# Mutating a minibinder against a symmetrical tetraphosphatase

The target was bis(5'-nucleosyl)-tetraphosphatase (symmetrical), an enzyme that cleaves dinucleoside tetraphosphates. The sequence used may represent just one domain.

Target sequence: MKTDSIIEYIEKNLSEKRLRHTYGVRDTAVMLAEIYGEDKEKAETAALFHDMLKGRDSETLNAYVREFGLEDKYIDNPNLAHGKIAAILMERDYGITDRDIINAVSYHTTGRAGMSLLEKIIYIADASEPGRNYPGVERLRSEMKTDIDSAVLAALESTIKLVSDEGKFLDDDTVKARDYLLERKTKDD

Starting minibinder, 84 residues: MKEKLERLKKRATQLDGAPLDELENEAVALWDEYEKSGDEEEYEEELEAIDSLIGYMEMGYGNDAPADKEAMRKKAKKIFGKLD

Computed backbone of the complex, before any changes:
Amino acid sequence: MKTDSIIEYIEKNLSEKRLRHTYGVRDTAVMLAEIYGEDKEKAETAALFHDMLKGRDSETLNAYVREFGLEDKYIDNPNLAHGKIAAILMERDYGITDRDIINAVSYHTTGRAGMSLLEKIIYIADASEPGRNYPGVERLRSEMKTDIDSAVLAALESTIKLVSDEGKFLDDDTVKARDYLLERKTKDD
Amino acid sequence: MKEKLERLKKRATQLDGAPLDELENEAVALWDEYEKSGDEEEYEEELEAIDSLIGYMEMGYGNDAPADKEAMRKKAKKIFGKLD
């Protein structure tokens, strides 16, 4: 089974801290899938793959960026690149063709405009898994169980504020994700 | 473990050009070493500081840009100042 293959891989290749994070994301994503009616197996699969390339050096990831023809912004940027590369390897090496699962991994770092339920689940599970310990995480954990769109919007806004205030690089997809969710909330009000 | 922690502090707080992914991997490895020691209670402050550094690096998704490195240096000084 594909989950057996990815579990074998991450237990061999991820450090203990990163492995605990991955399993925390899996457990959180499955719980949210149950709450919101998403396929639990899809949530588990996306979670197990999302960080499979964490810890790989920039030279290794840069080689993939060039091989796959990904944008120059991913060069020397493992935090931005790892999910994009993992999504491609999921199809190439594990035969996963479900676009929703692939997109949930591909956009898990930045979000995107029009995220599916699964994409939102993985995005917020990554930010809120039990090992996370930063100011505001408990409020996020509470909000995500009752209103996942509001939780995702809050997490996106926190990231945008942090990186903008500090003058750090901000990927356009994060801004587009925030704008999309904000526009929908205005319409629904 | 203490010598590795001092090396991590120096690398994270200095503008010396160290790639951020190297710093993150060093921090993760050190966190694992402290956790493996079996005395989590004894090293609670060190574990919290290292975890805070890692979490901060993961919330930012630009690597090696000058602004990202400057932000990292400032945050690292704040995090590790709590241990002194």

The site spanned helices and loops of the target. It included the basic residues K17, R18, R20, K54 and R132, a polar stretch from D76 to N79, and a patch around L162, E166 and K168. The binder approached it with helices 2, 3 and 4 and the loop joining the last two.

All structures and effects on binding described here came from computation, not from experiment. Each mutant was built on and compared with the working design, the best one up to that point.

## 1. N63S

The binder's loop residue N63 rested against target N77. Shortening it to serine left predicted affinity essentially unchanged, and the starting sequence remained the working design. S63 only grazed target D76 and N77, suggesting that the original contact contributed little at this stage.

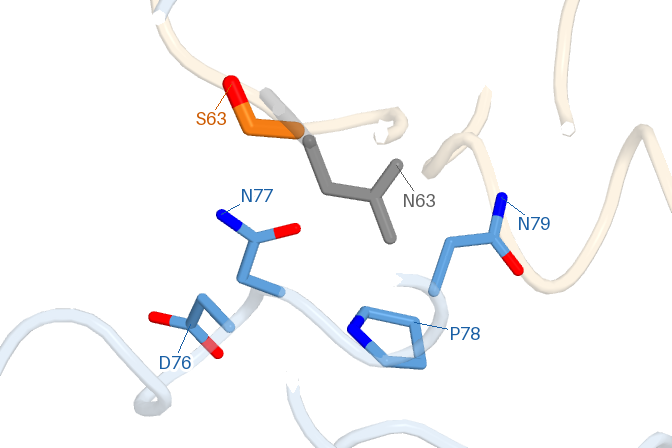
N63S near target D76, N77, P78 and N79, with the old side chain gray, the new one orange and target residues blue. The close-ups each come from a single predicted structure, whose polar contacts are dashed; the discussion ignores those that don't recur across predictions.

## 2. E24K/Y56E

On helix 2, E24 formed salt bridges with target R18 and K54. On helix 3, Y56 lay against target E166 and hydrogen-bonded to it. Predicted affinity was much lower for this mutant, which was discarded.

K24 hydrogen-bonded to target N79 but brought positive charge beside R18 and K54, while E56 lost the contact with target E166. Either change could have outweighed a new salt bridge from binder K75 to E166.

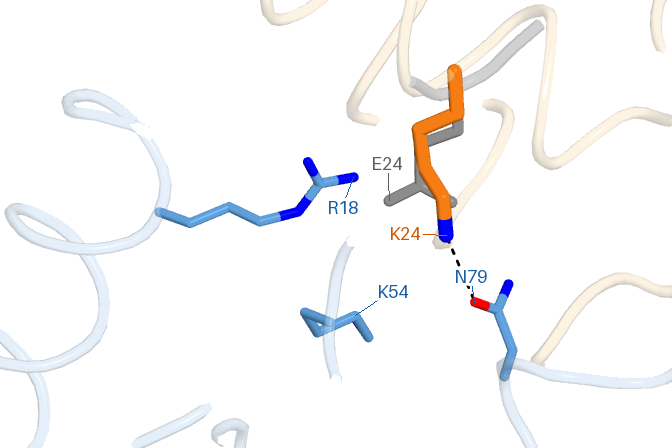
E24K with target R18, K54 and N79.

## 3. D51Y/I54Q

Both helix 3 residues met target K17, D51 through a salt bridge and I54 through packing. The mutant had far lower predicted affinity and was dropped. It could not be placed reliably on the target, so its contacts are unknown. Removing both a countercharge and a nonpolar neighbor from that lysine is a plausible cause.

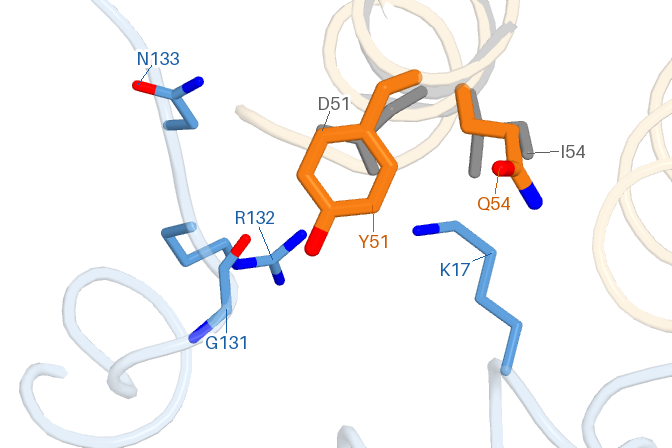
D51Y/I54Q laid onto the earlier design's pose, with target K17, G131, R132 and N133.

## 4. M57F/A67Q

M57, on helix 3, hydrogen-bonded through its backbone to target N79, and A67, on helix 4, brushed target G167 and K168. Predicted affinity was lower, so neither mutation was kept. F57 preserved the backbone bond and Q67 still skimmed G167, leaving no clear explanation in the contacts.

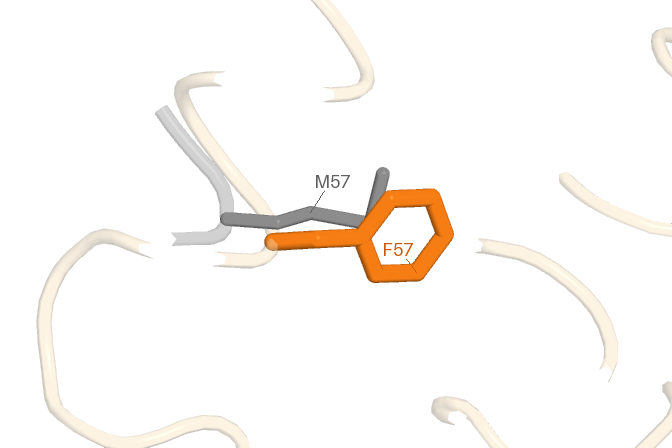
M57F, with no target residue close enough to be drawn.

## 5. I54Y/A67W

Aromatic rings replaced I54, which leaned on target K17, and A67, at the edge of target G167 and K168. This pair gave lower predicted affinity and was set aside.

Y54 still met K17, W67 settled against G167 and K168, and new backbone hydrogen bonds appeared nearby. However, binder E58 came near the like-charged target D51, and binder D21 left target P78. The added bulk may have disturbed the fit elsewhere.

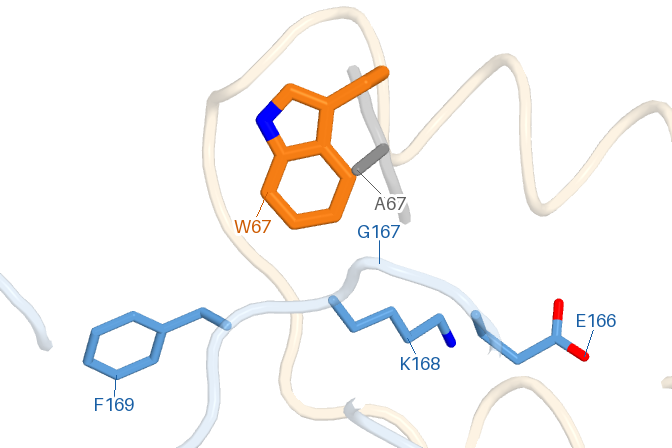
A67W with target E166, G167, K168 and F169.

## 6. E24D/A67D

Aspartates replaced E24, the partner of target R18 and K54, and the lightly engaged A67. Predicted affinity fell sharply, and the working design stood.

The shorter D24 reached R18 but not K54, and D67 made no lasting contact. Binder Y56 also lost its hydrogen bond to target E166, and binder D32 sat near the acidic target E16. Shorter reach may have mattered, as may aspartate's poor fit in helices.

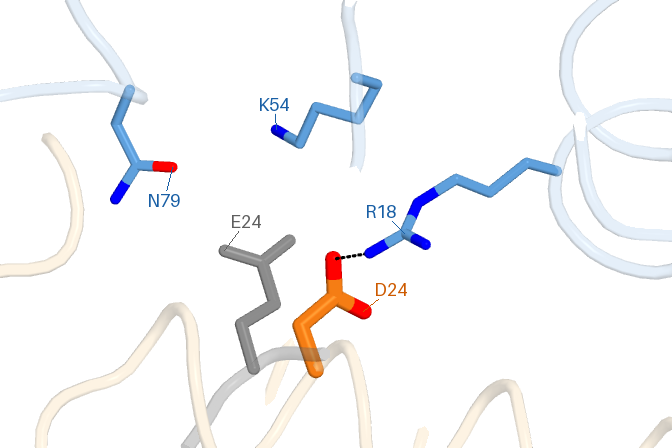
E24D with target R18, K54 and N79.

## 7. E58R

This mutation reversed the charge of a helix 3 residue that paired with target K54 and R132. The result was a much lower predicted affinity, and E58 stayed. No trustworthy pose emerged, but an arginine would probably be repelled by the very residues that attracted the glutamate.

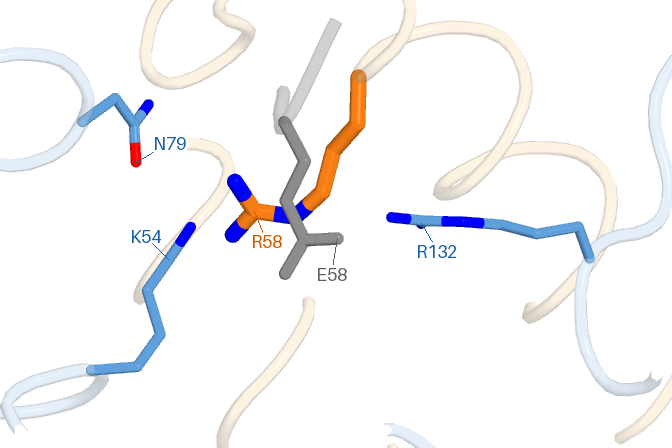
E58R with target K54, N79 and R132.

## 8. G55E/G81A

Neither binder glycine, G55 in helix 3 or G81 in helix 4, touched the target consistently. Predicted affinity was higher, and this mutant became the working design.

E55 hydrogen-bonded to the backbone of target N133, next to the basic R132, while A81 stayed off the interface. The new bond is an attractive explanation, but replacing glycine also tends to stabilize helices, so either mutation could have helped.

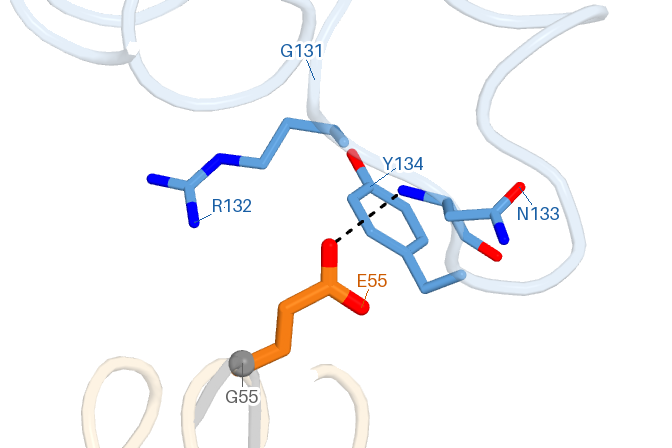
G55E with target G131, R132, N133 and Y134.

## 9. D32W/E58D

D32, on helix 2, touched target E16 and hydrogen-bonded to the backbone of E16 and K17. E58 paired with target K54 and R132. With both changed, predicted affinity was lower, and the mutant was not retained.

D58 kept its salt bridges, but W32 merely rested on E16. A carboxylate can accept hydrogen bonds from backbone amides at a helix start, which tryptophan cannot. That loss may have contributed, along with binder E24 releasing target K54 and binder Y61 leaving target N77 and T159.

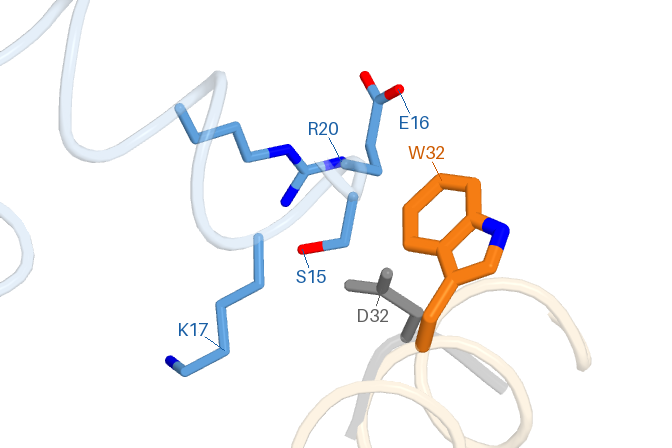
D32W with target S15, E16, K17 and R20.

## 10. G62Q

G62, in the binder's loop, made only glancing contact with target N77. Glutamine gave higher predicted affinity and joined E55 and A81 in the working design.

Q62 itself just brushed target D76, N77 and F169, but its neighbors rearranged. The G60 backbone bonded to target K168, Y61 lay against target P78, and N63 made a backbone-to-backbone bond with target D76. Meanwhile, binder E24 and E58 were no longer paired with target K54, and binder M57 released target N79. The benefit was probably indirect, through a better-seated loop.

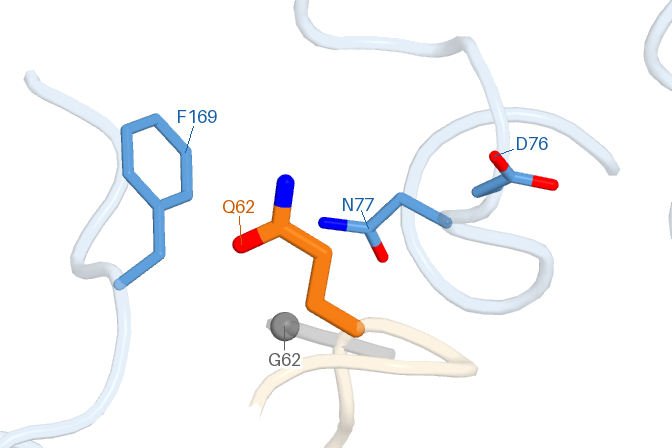
G62Q with target D76, N77 and F169.

## 11. M57I

By now, binder M57 had no persistent contact with the target. Isoleucine lowered predicted affinity, so methionine stayed.

The backbone bond to target N79 and the salt bridges to target K54 returned, but binder E55 lost its bond to target N133 and binder A71 left target E166. A stiffer side chain may have nudged helix 3, as phenylalanine might also have done.

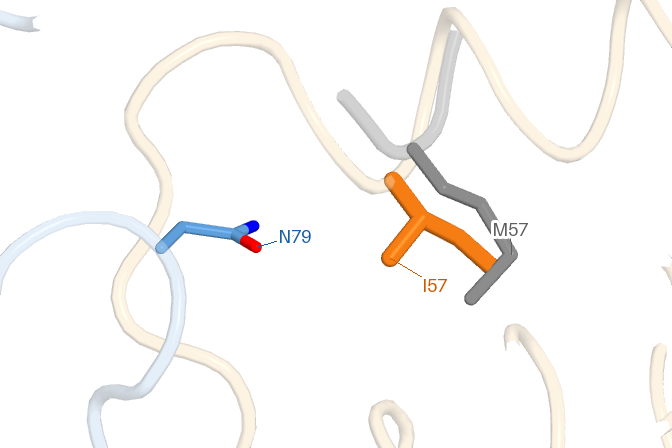
M57I with target N79.

## 12. W31F/A67G

Both binder residues were made smaller: W31, on helix 2 against target K17, and A67, just touching target G167. Predicted affinity came out lower, and the pair was rejected.

F31 still met K17, while G67 lost contact. Some earlier contacts returned, but binder E35 no longer lay against target R20, and binder G60 and Y61 let go of target K168 and P78. A smaller ring or a more flexible helix 4 could have been responsible.

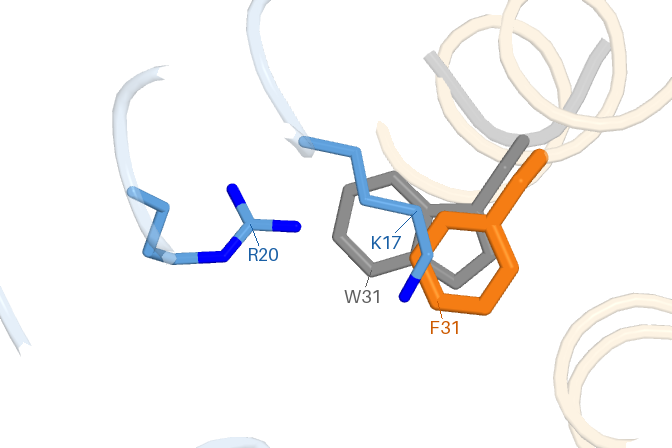
W31F with target K17 and R20.

## 13. N25D

N25, on helix 2, hydrogen-bonded to target R18 and to the backbone of target G55, against which it also packed. Predicted affinity was far lower with aspartate, and N25 was retained.

D25 gained a salt bridge with R18 but lost G55, and binder D68 left target K168. Asparagine can donate a hydrogen bond to a backbone carbonyl, whereas charged aspartate cannot. That ability seems to have mattered more than charge pairing.

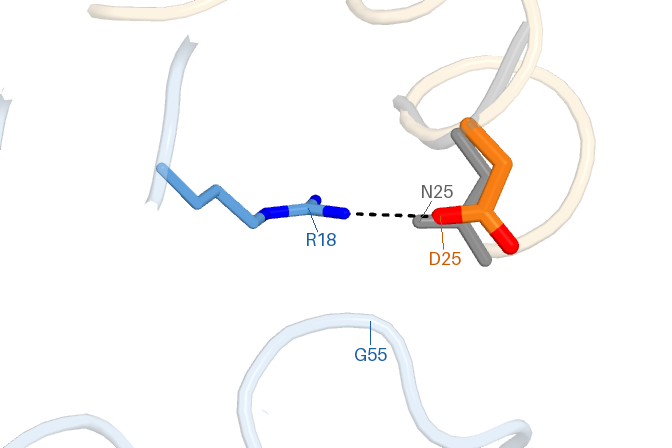
N25D with target R18 and G55.

## 14. D21S/W31F

D21, on helix 2, hydrogen-bonded to both the side chain and backbone of target S58, while W31 flanked target K17. The mutant's predicted affinity was lower, leaving the working design unchanged.

S21 kept only the side-chain bond, and F31 stayed on K17. The same contacts with target R20, P78 and K168 disappeared as in mutant 12. This casts suspicion on the shared W31F, although it was never tested alone.

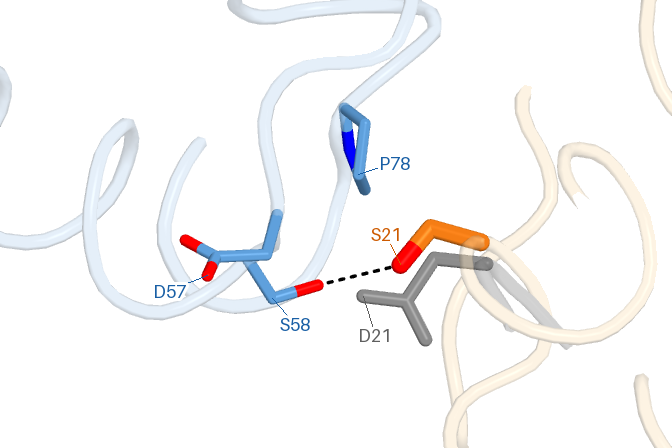
D21S with target D57, S58 and P78.

## 15. D21S/M57I

Here the replacement of D21, the partner of target S58, was combined with that of the uninvolved M57. Lower predicted affinity ruled the combination out.

S21 touched target P78 but again missed the S58 backbone, and I57 bonded to target N79. The loop contacts gained with G62Q vanished. Because M57I was unfavorable alone, the cost of D21S remained uncertain.

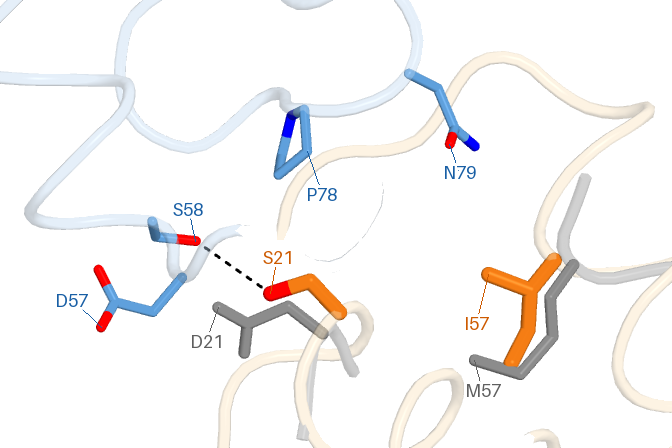
D21S/M57I with target D57, S58, P78 and N79.

## 16. D32F/E58D

Binder D32 held the backbone of target E16 and K17, and binder E58 now paired only with target R132. Predicted affinity dropped steeply, and both original residues stayed.

D58 formed salt bridges with target R18, K54 and R132, but F32 lacked the backbone bonds. Binder N25 and V28 also lost target R18, and binder E35 lost its packing against target R20. The extra charge pairs apparently could not offset a loosened helix 2.

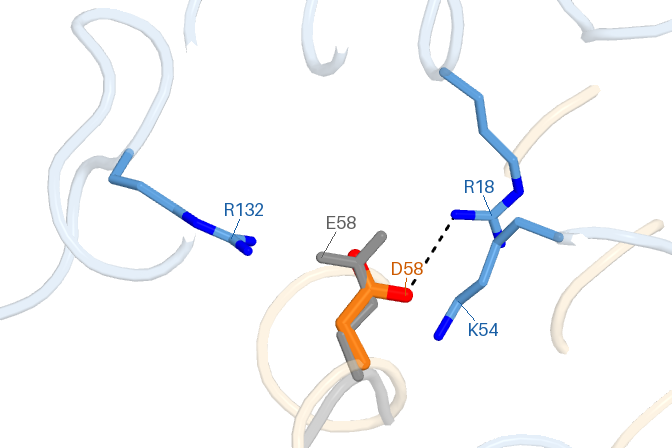
E58D with target R18, K54 and R132.

## 17. Y61K

The binder's loop residue Y61 rested on target P78. Lysine made predicted affinity much lower and was not adopted.

K61 scarcely reached target L80, the binder shifted, and the loop's backbone bonds to target D76 and K168 were lost. The aromatic ring probably seated the loop in a way that a flexible, charged chain could not.

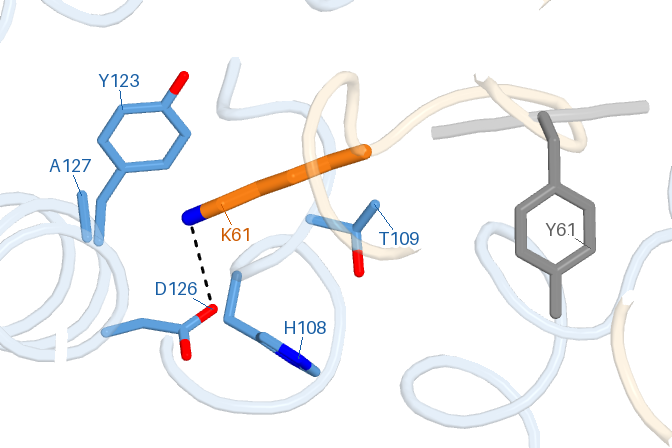
Y61K with the old binder laid onto the new pose, showing target H108, T109, Y123, D126 and A127.

## 18. N63S/D68V

Binder N63 now hydrogen-bonded to target S58 and held target D76 through backbone bonding and packing. D68, on helix 4, lay against target K168. Predicted affinity was far lower, so the working design was kept.

The binder moved, leaving S63 grazing target F169 and V68 against target G167, while binder G60 lost its bond to K168. N63S had been neutral earlier but may have become costly once the loop rearranged. D68V could equally have been responsible.

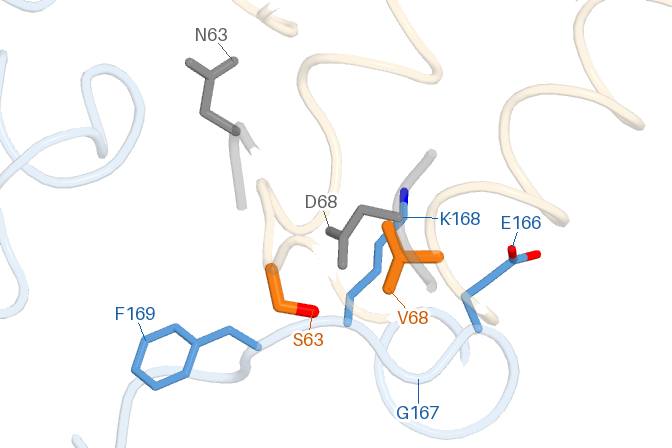
N63S/D68V with the old binder laid onto the new pose, showing target E166, G167, K168 and F169.

## What this target wants from a binder

The best design overall was mutant 10, carrying G55E/G62Q/G81A. It had higher predicted affinity than the start and a confidently modelled interface.

Final sequence: MKEKLERLKKRATQLDGAPLDELENEAVALWDEYEKSGDEEEYEEELEAIDSLIEYMEMGYQNDAPADKEAMRKKAKKIFAKLD

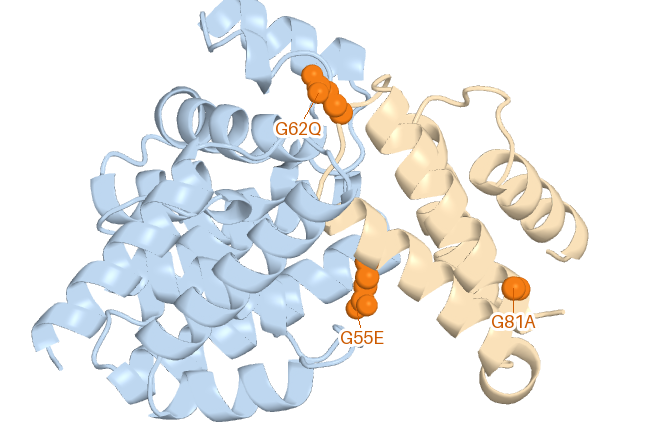
The final complex, with the target pale blue, the binder pale orange and side chains that differ from the start as orange spheres.

The predictions favored acidic binder residues facing the target's basic ones: E24 at R18, E35 at R20, D51 at K17 and E58 at R132. They also favored polar side chains able to grip the target's backbone: D21 at S58, N25 at G55, D32 at E16 and K17, and E55 at N133 and Y134.

Packing came from binder V28 against target R18, W31 and I54 against K17, M59 against L162, Y56 and A71 against E166, and D68 against K168. In the binder's loop, the predictions favored aromatic Y61, glutamine over glycine at 62, and N63 in contact with target S58 and D76.

The clearest changes to avoid, each tested alone, were E58R, N25D, Y61K and, less severely, M57I. Paired mutations also argued, less directly, against changing binder positions 24, 31, 32, 54 or 67. An extra salt bridge did not ensure higher predicted affinity, particularly when bonds to the target's backbone were lost.